# Designing a minibinder for a tetratricopeptide repeat protein

The target is a tetratricopeptide repeat protein from Acidobacteriota. Its site is mostly helical, with a methionine and leucine patch bordered by polar and charged residues.

Target sequence: MLKKLAETEEAEAFRDEVGGIPAREMLADLLLDTNRPEQALVEYQADLKFNPNRFNGLYGAAQAAQRTGKQEEANAYYLTLVKMCGDSDRPELQRAKSLIAGK

Starting binder, 75 residues: SNDYQTIFLIKKGGGFIMEVPGAAYPAKTIEELKEVIVKVLPGMSKEEIRAASRAILKLEASEEDITAPFEVRKQ

This is the structural model for those sequences.
């Protein structure tokens, strides 16, 4: 029962897709990795409206906010990750815990 | 299977092209190229996204026409 959106590609870009990373999250990742953290933050924020609890989306948003000098916003994202994932052994989560604790 | 495909990002004549097996997608700017990449290659892993980013950075840094490849898994 499949896809075939007769609408616009924008609708697919905003939805979490079967078996894949949301397209807006991938765009944000590319922007961050090509040293455009301000633009990346905008795309992460837009993606979080549809995918508010994806670890990689929250972590990327935190990284982008931090690199843009918006440390309070970054810490809020890191806190959300810690609340969601407490006992995970992901390196990103350990970094988030360290940053919240004051390093 | 271990099927990988090579994607070519091409800087040519002031514009850009993304070539995949069987198709080519033009872009006028680096920003458009990023959008094309994510639309054509859904589901890239974090490592593949980083490889795409490195290829993009090579195009941005070059004053000359170049081609920068990266690999992604076939679906």
């Amino acid at each position: 029962m499949l896809k075939k959106l007769a609408e616009t590609e924008e609708a697919e870009a905003f939805r979490d897709e079967v078996g894949g990373i949301p397209a807006r999250e991938m765009l944000a990742d590319l922007l961050l990795d090509t040293n455009r953290p301000e633009q990346a933050l905008v795309e992460y924020q837009a993606d979080l409206k549809f995918n508010p609890n994806r670890f990689n989306g929250l972590y990327g948003a935190a990284q982008a906010a931090q690199r843009t000098g918006k440390q309070e916003e970054a810490n809020a994202y890191y806190l959300t990750l810690v609340k969601m994932c407490g006992d995970s052994d992901r390196p990103e989560l350990q970094r988030a815990k360290s940053l919240i604790a004051g390093k | 299977s271990n099927d990988y495909q090579t994607i070519f990002l091409i800087k040519k004549g002031g514009g850009f092209i993304m070539e995949v097996p069987g198709a080519a997608y033009p872009a006028k700017t680096i920003e458009e190229l990023k959008e094309v990449i994510v639309k054509v290659l859904p589901g890239m892993s974090k490592e593949e996204i980083r490889a795409a980013s490195r290829a993009i950075l090579k195009l941005e840094a070059s004053e000359e026409d170049i081609t920068a490849p990266f690999e992604v898994r076939k679906q």

All structures and binding effects described here are computed, not measured. Substitutions always refer to the binder, and each variant is built from and compared with the best design so far.

## 1. Asn2→Pro and Lys34→Ala

Predicted affinity decreases sharply with Asn2→Pro and Lys34→Ala. The binder's loop residue Asn2 has no steady contact, while Lys34, in helix 1, hydrogen-bonds to target Thr34 but sits near the like-charged target Arg36. Alanine cannot make that bond, and proline restricts the backbone. The variant has no reliable pose, and either change could be responsible.

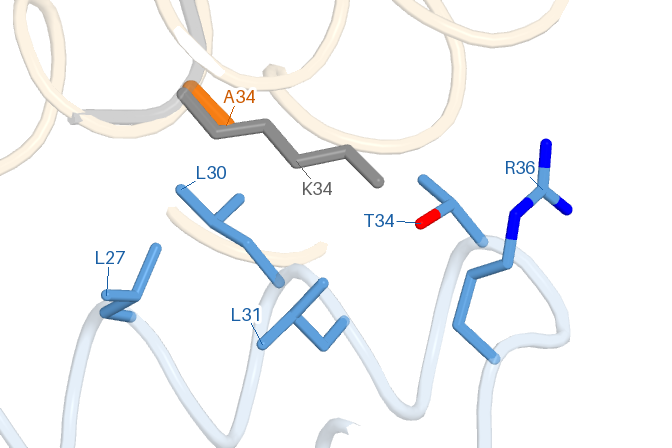
Lys34→Ala is overlaid on the earlier pose, with the old side chain gray, the new one orange and target residues, including Thr34 and Arg36, blue. In every panel, a dashed line is a polar contact in that particular model; the text follows the consensus of the predictions, so the two can differ.

## 2. Gly13→Asp, Pro42→Lys and Arg54→Lys

With Gly13→Asp, Pro42→Lys and Arg54→Lys, predicted affinity increases greatly, and all three are carried forward. Binder positions 13 (loop) and 54 (helix 2) make no steady contact before or after. Loop position 42 grazes target Met26, and as lysine also target Ala13. Binder Ile37 newly packs against target Leu30, which may help, but the contacts do not explain so large a gain.

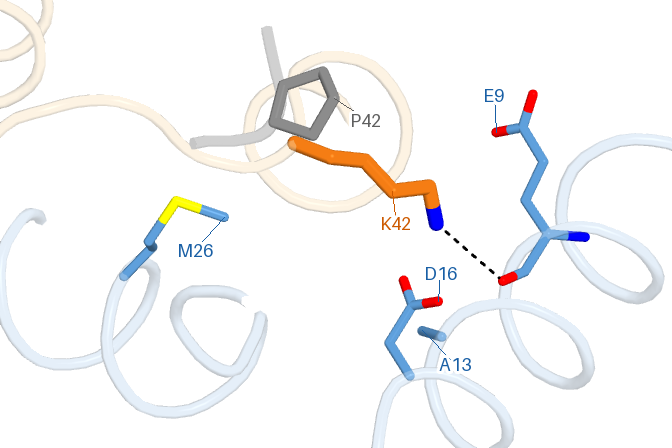
Pro42→Lys is shown with target Ala13 and Met26.

## 3. Tyr25→Met and Ser53→Val

Tyr25→Met and Ser53→Val bring a large decrease in predicted affinity. Binder Tyr25, in strand 3, has no lasting target contact, whereas Ser53 in helix 2 rests against target Asp33. Branched, nonpolar valine may suit that carboxylate poorly, though the variant cannot be placed confidently.

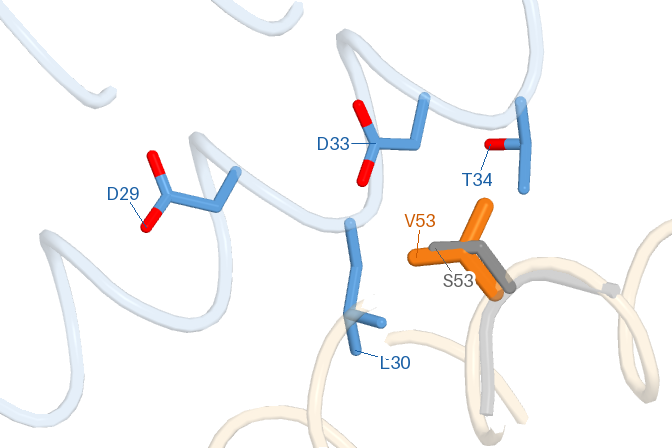
Ser53→Val is overlaid on the earlier pose beside target Leu30 and Asp33.

## 4. Lys34→Glu and Ile56→Gln

Predicted affinity decreases steeply with Lys34→Glu and Ile56→Gln. Glutamate might relieve repulsion from target Arg36, but it replaces the lysine bonded to target Thr34. Glutamine puts a polar group where binder Ile56, in helix 2, covers target Leu30 and Thr34. No dependable pose emerges, and the effects cannot be separated.

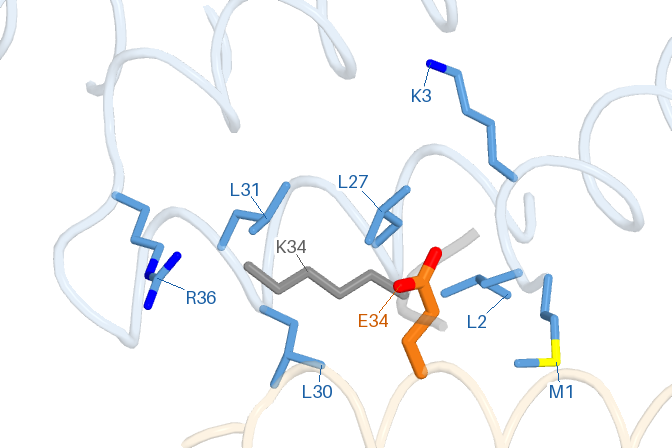
Lys34→Glu is shown with target Leu27, Leu30, Leu31 and Arg36.

## 5. Ile49→Tyr, Ile56→Thr and Glu60→Ala

Together, Ile49→Tyr, Ile56→Thr and Glu60→Ala greatly decrease predicted affinity. All lie in binder helix 2. Tyrosine may crowd the space Ile49 fills against target Met26, Asp29 and Leu30, threonine offers less nonpolar surface, and alanine cannot keep Glu60's salt bridge to target Arg36. The resulting pose is uncertain.

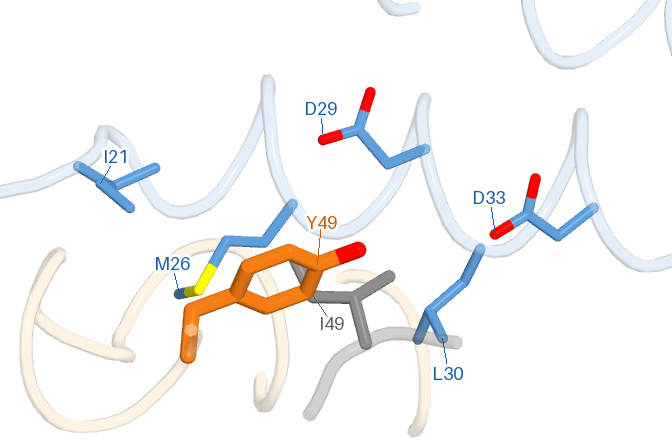
Ile49→Tyr is overlaid on the earlier pose near target Met26, Asp29 and Leu30.

## 6. Glu31→Gln, Leu57→Ala and Glu60→Arg

A large decrease in predicted affinity follows Glu31→Gln, Leu57→Ala and Glu60→Arg. Binder Glu31 (helix 1) and Glu60 both pair with target Arg36, so neutralizing one and reversing the other may turn attraction into repulsion. Alanine also trims the helix 2 leucine that lies against target Thr34. No reliable pose is available to check these inferences.

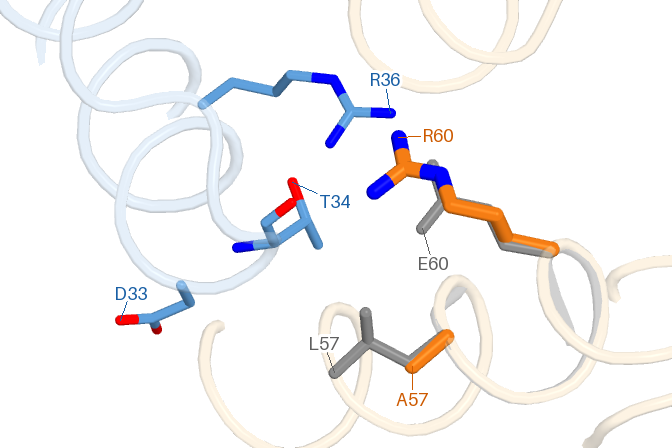
Glu60→Arg and Leu57→Ala are overlaid on the earlier pose by target Thr34 and Arg36.

## 7. Lys39→Arg and Lys46→Gly

With Lys39→Arg and Lys46→Gly, predicted affinity decreases sharply. Binder position 39, in helix 1, loses only faint contact with target Glu9 and Glu10. Position 46, in helix 2, loses its salt bridge to target Asp29, and the binder shifts. That lost pairing and glycine's tendency to loosen helices are plausible causes.

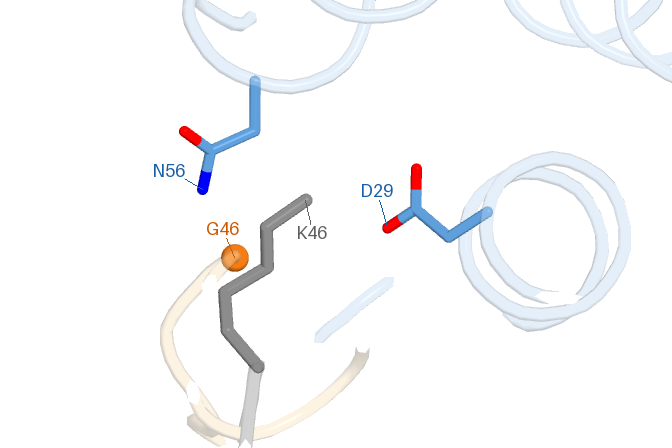
Lys46→Gly is shown with target Asp29 and Asn56.

## 8. Tyr25→Trp and Ser53→Lys

Tyr25→Trp with Ser53→Lys decreases predicted affinity greatly. Lysine could in principle pair with target Asp33, serine's neighbor, yet no convincing pose forms. Along with variant 3, this suggests limited room at binder position 53, although both variants also alter Tyr25.

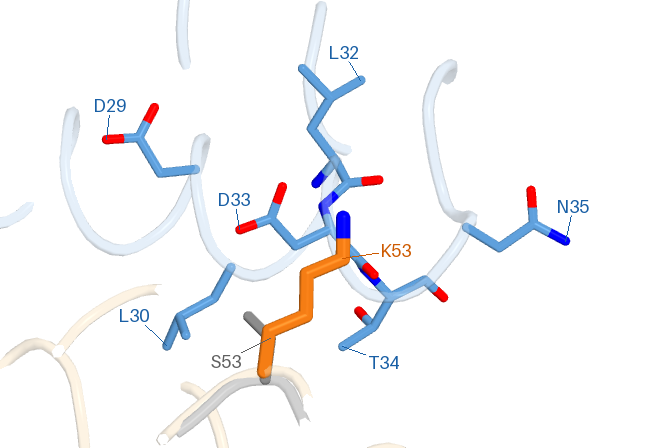
Ser53→Lys is overlaid on the earlier pose near target Asp29, Asp33 and Thr34.

## 9. Ile49→Leu and Leu57→Tyr

Predicted affinity decreases steeply after Ile49→Leu and Leu57→Tyr. Leucine keeps a nonpolar side chain at the position facing target Met26 and Leu30 but moves its branch point, while tyrosine adds bulk where the binder meets target Thr34. Shape may matter at either position, but the pose is unresolved.

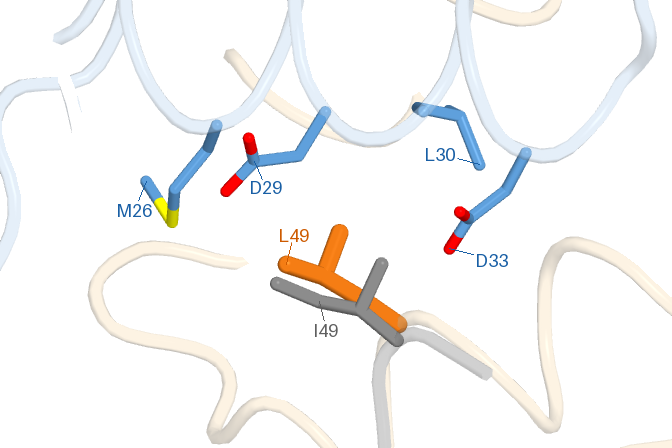
Ile49→Leu is shown with target Met26, Asp29 and Leu30.

## 10. Tyr25→Phe and Glu31→His

Tyr25→Phe and Glu31→His leave predicted affinity essentially unchanged, and neither is kept. Binder position 25 still makes no steady contact. Histidine trades the salt bridge with target Arg36 for packing against target Leu31, and binder Lys46 gains contact with target Ile21. These gains may offset the loss.

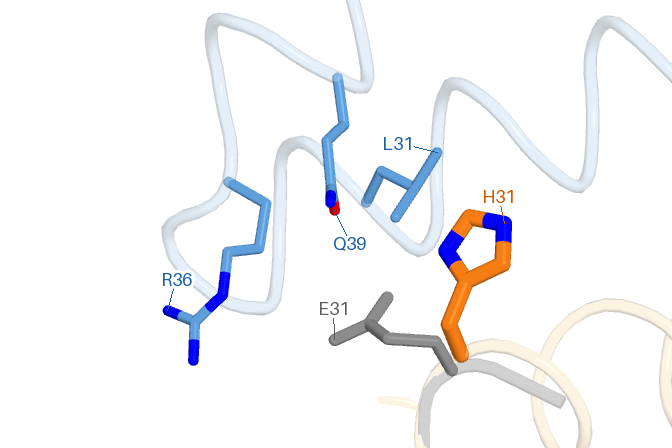
Glu31→His is shown with target Leu31, Arg36 and Gln39.

## 11. Lys46→His and Ile56→Thr

Predicted affinity decreases with Lys46→His and Ile56→Thr. Histidine touches target Ile21 and Asn56 but gives up the salt bridge to target Asp29. Threonine still reaches target Thr34, but both it and binder Ile49 lose target Leu30. Binder Lys34 picks up that leucine, apparently without making up the difference.

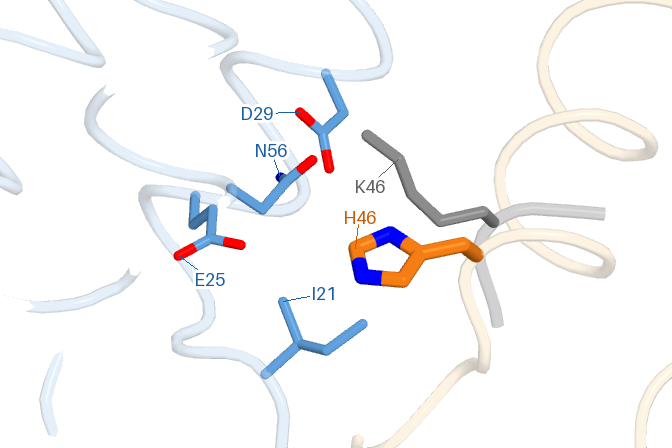
Lys46→His is shown with target Ile21, Asp29 and Asn56.

## 12. Lys34→Ala and Glu35→Lys

Lys34→Ala and Glu35→Lys increase predicted affinity, and both are kept. Alanine gives up the bond to target Thr34, packs against target Leu30 and removes a positive charge near target Arg36. Its helix 1 neighbor, now lysine, still contacts target Leu27. Binder Ile30 and Glu31 gain packing against target Arg36, and Glu31 hydrogen-bonds to target Gln39, suggesting a closer fit. The loss in variant 1 may therefore reflect Pro2, or alanine's dependence on Lys35.

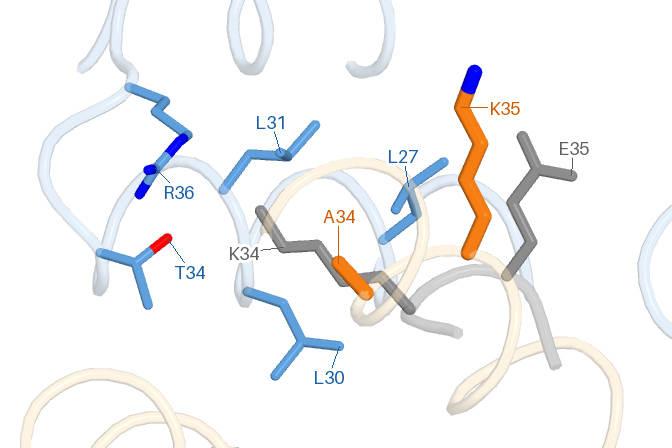
Lys34→Ala and Glu35→Lys are shown with target Leu27, Leu30 and Arg36.

## 13. Met44→Ile and Leu57→Arg

Met44→Ile and Leu57→Arg produce a large decrease in predicted affinity. Binder loop position 44 keeps its contact with target Met26, and binder Val38 gains target Ala23. Arginine exchanges leucine's packing against target Thr34 for a hydrogen bond to the backbone of target Asp33. That may be a poor trade, though isoleucine's shape could also contribute.

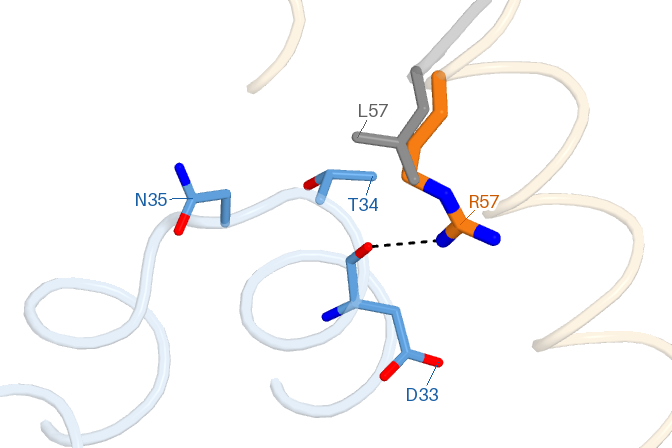
Leu57→Arg is shown with target Asp33, Thr34 and Asn35.

## 14. Ile37→Phe and Leu57→Phe

With Ile37→Phe and Leu57→Phe, predicted affinity decreases greatly. Binder Ile37, in helix 1, meets target Leu30, and Leu57 meets target Thr34. Aromatic rings may be too bulky for one or both spaces, and the variant finds no trustworthy pose.

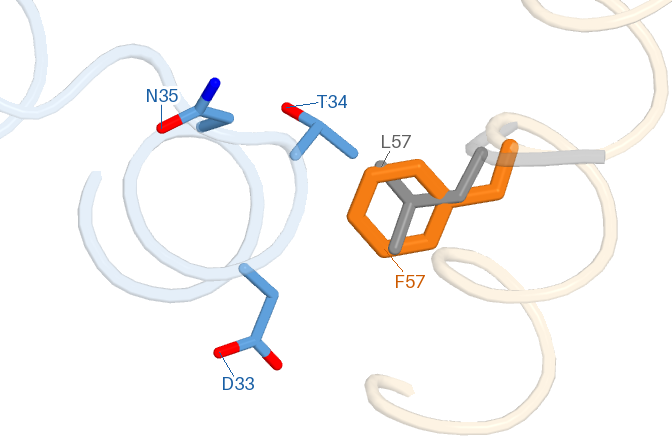
Leu57→Phe is shown with target Asp33, Thr34 and Asn35.

## 15. Ala34→Lys, Lys42→Pro and Glu47→Ala

Predicted affinity decreases sharply with Ala34→Lys, Lys42→Pro and Glu47→Ala. Binder Lys42 and Glu47 (helix 2) have no steady contacts in the best design so far. Lysine returns bulk and positive charge to the spot where alanine meets target Leu30, and the pose becomes uncertain.

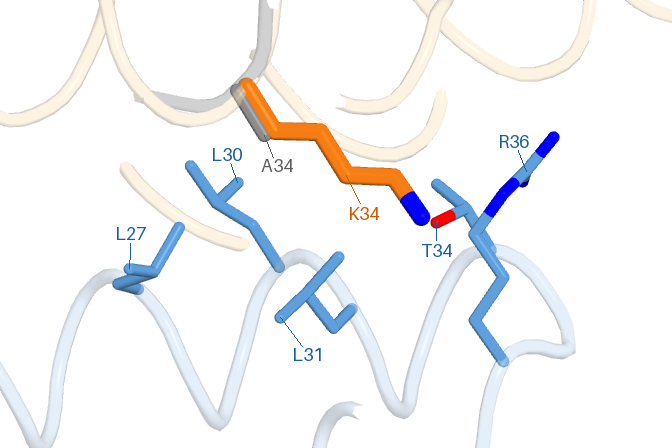
Ala34→Lys is overlaid on the earlier pose beside target Leu30, Thr34 and Arg36.

## 16. Lys42→Pro and Glu47→Ala

Predicted affinity increases with Lys42→Pro and Glu47→Ala, and both are carried forward. Proline only brushes target Ile21 and Met26, and alanine makes no steady contact. The benefit may be indirect: binder Val38 gains target Ala23, and binder Arg50 gains packing and a salt bridge with target Asp33. Variant 15 differs only by Lys34, which isolates that lysine as the cause of its predicted loss.

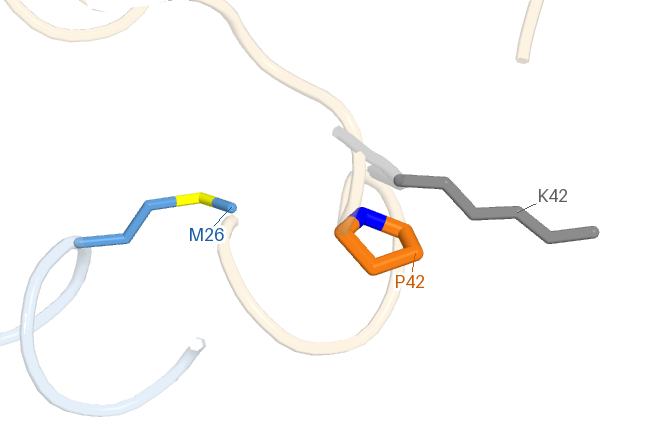
Lys42→Pro is shown by target Met26, with the old binder overlaid on the new pose.

## 17. Val38→Met and Arg50→Tyr

Val38→Met and Arg50→Tyr decrease predicted affinity steeply. Binder Val38, in helix 1, nestles among target Ala23, Met26 and Leu27, where methionine may be too long. In helix 2, tyrosine cannot reproduce Arg50's salt bridges to target Asp29 and Asp33. With no reliable pose, both explanations remain open.

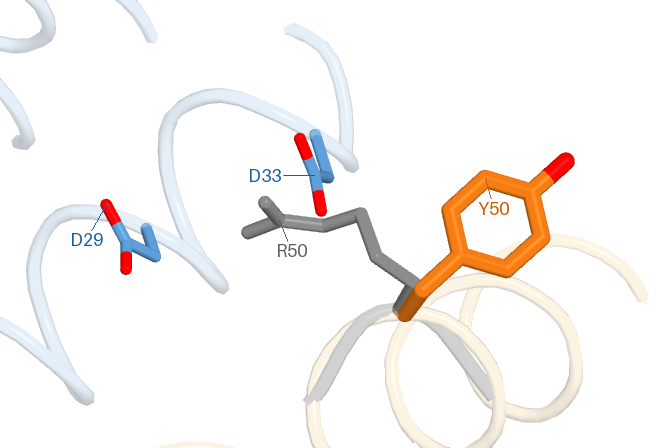
Arg50→Tyr is overlaid on the earlier pose beside target Asp29 and Asp33.

## What this target wants from a binder

Variant 16 is the best overall, with a confidently modelled interface and far higher predicted affinity than the start. It carries Gly13→Asp, Lys34→Ala, Glu35→Lys, Glu47→Ala and Arg54→Lys, with position 42 back to proline.

Final binder: SNDYQTIFLIKKDGGFIMEVPGAAYPAKTIEELAKVIVKVLPGMSKAEIRAASKAILKLEASEEDITAPFEVRKQ

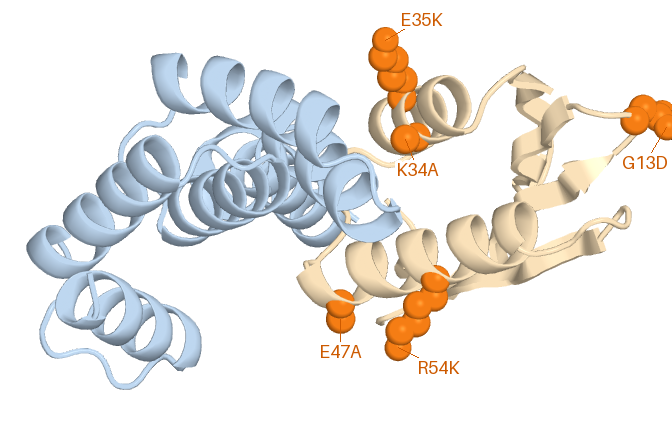
The final complex shows the target in pale blue, the binder in pale orange and side chains that differ from the start as orange spheres.

The predictions favor nonpolar, nonaromatic side chains over target Met26, Leu27 and Leu30, supplied by binder Ala34, Ile37, Val38, Met44 and Ile49, with binder Ile56 and Leu57 against target Thr34. At the edges they favor complementary charges: binder Lys46 and Arg50 face the target's Asp29 and Asp33, while binder Glu31 and Glu60 face target Arg36, although Glu31 appears replaceable by histidine. The binder's small Ser53 hydrogen-bonds to target Asp33.

The clearest predicted preference is for alanine over lysine at binder position 34 in the final design. More tentatively, because these substitutions came in combinations, the predictions argue against aromatic rings at binder positions 37, 49 and 57, larger residues at 38 and 53, polar residues at 56, and losing the charges at 46, 50 and 60.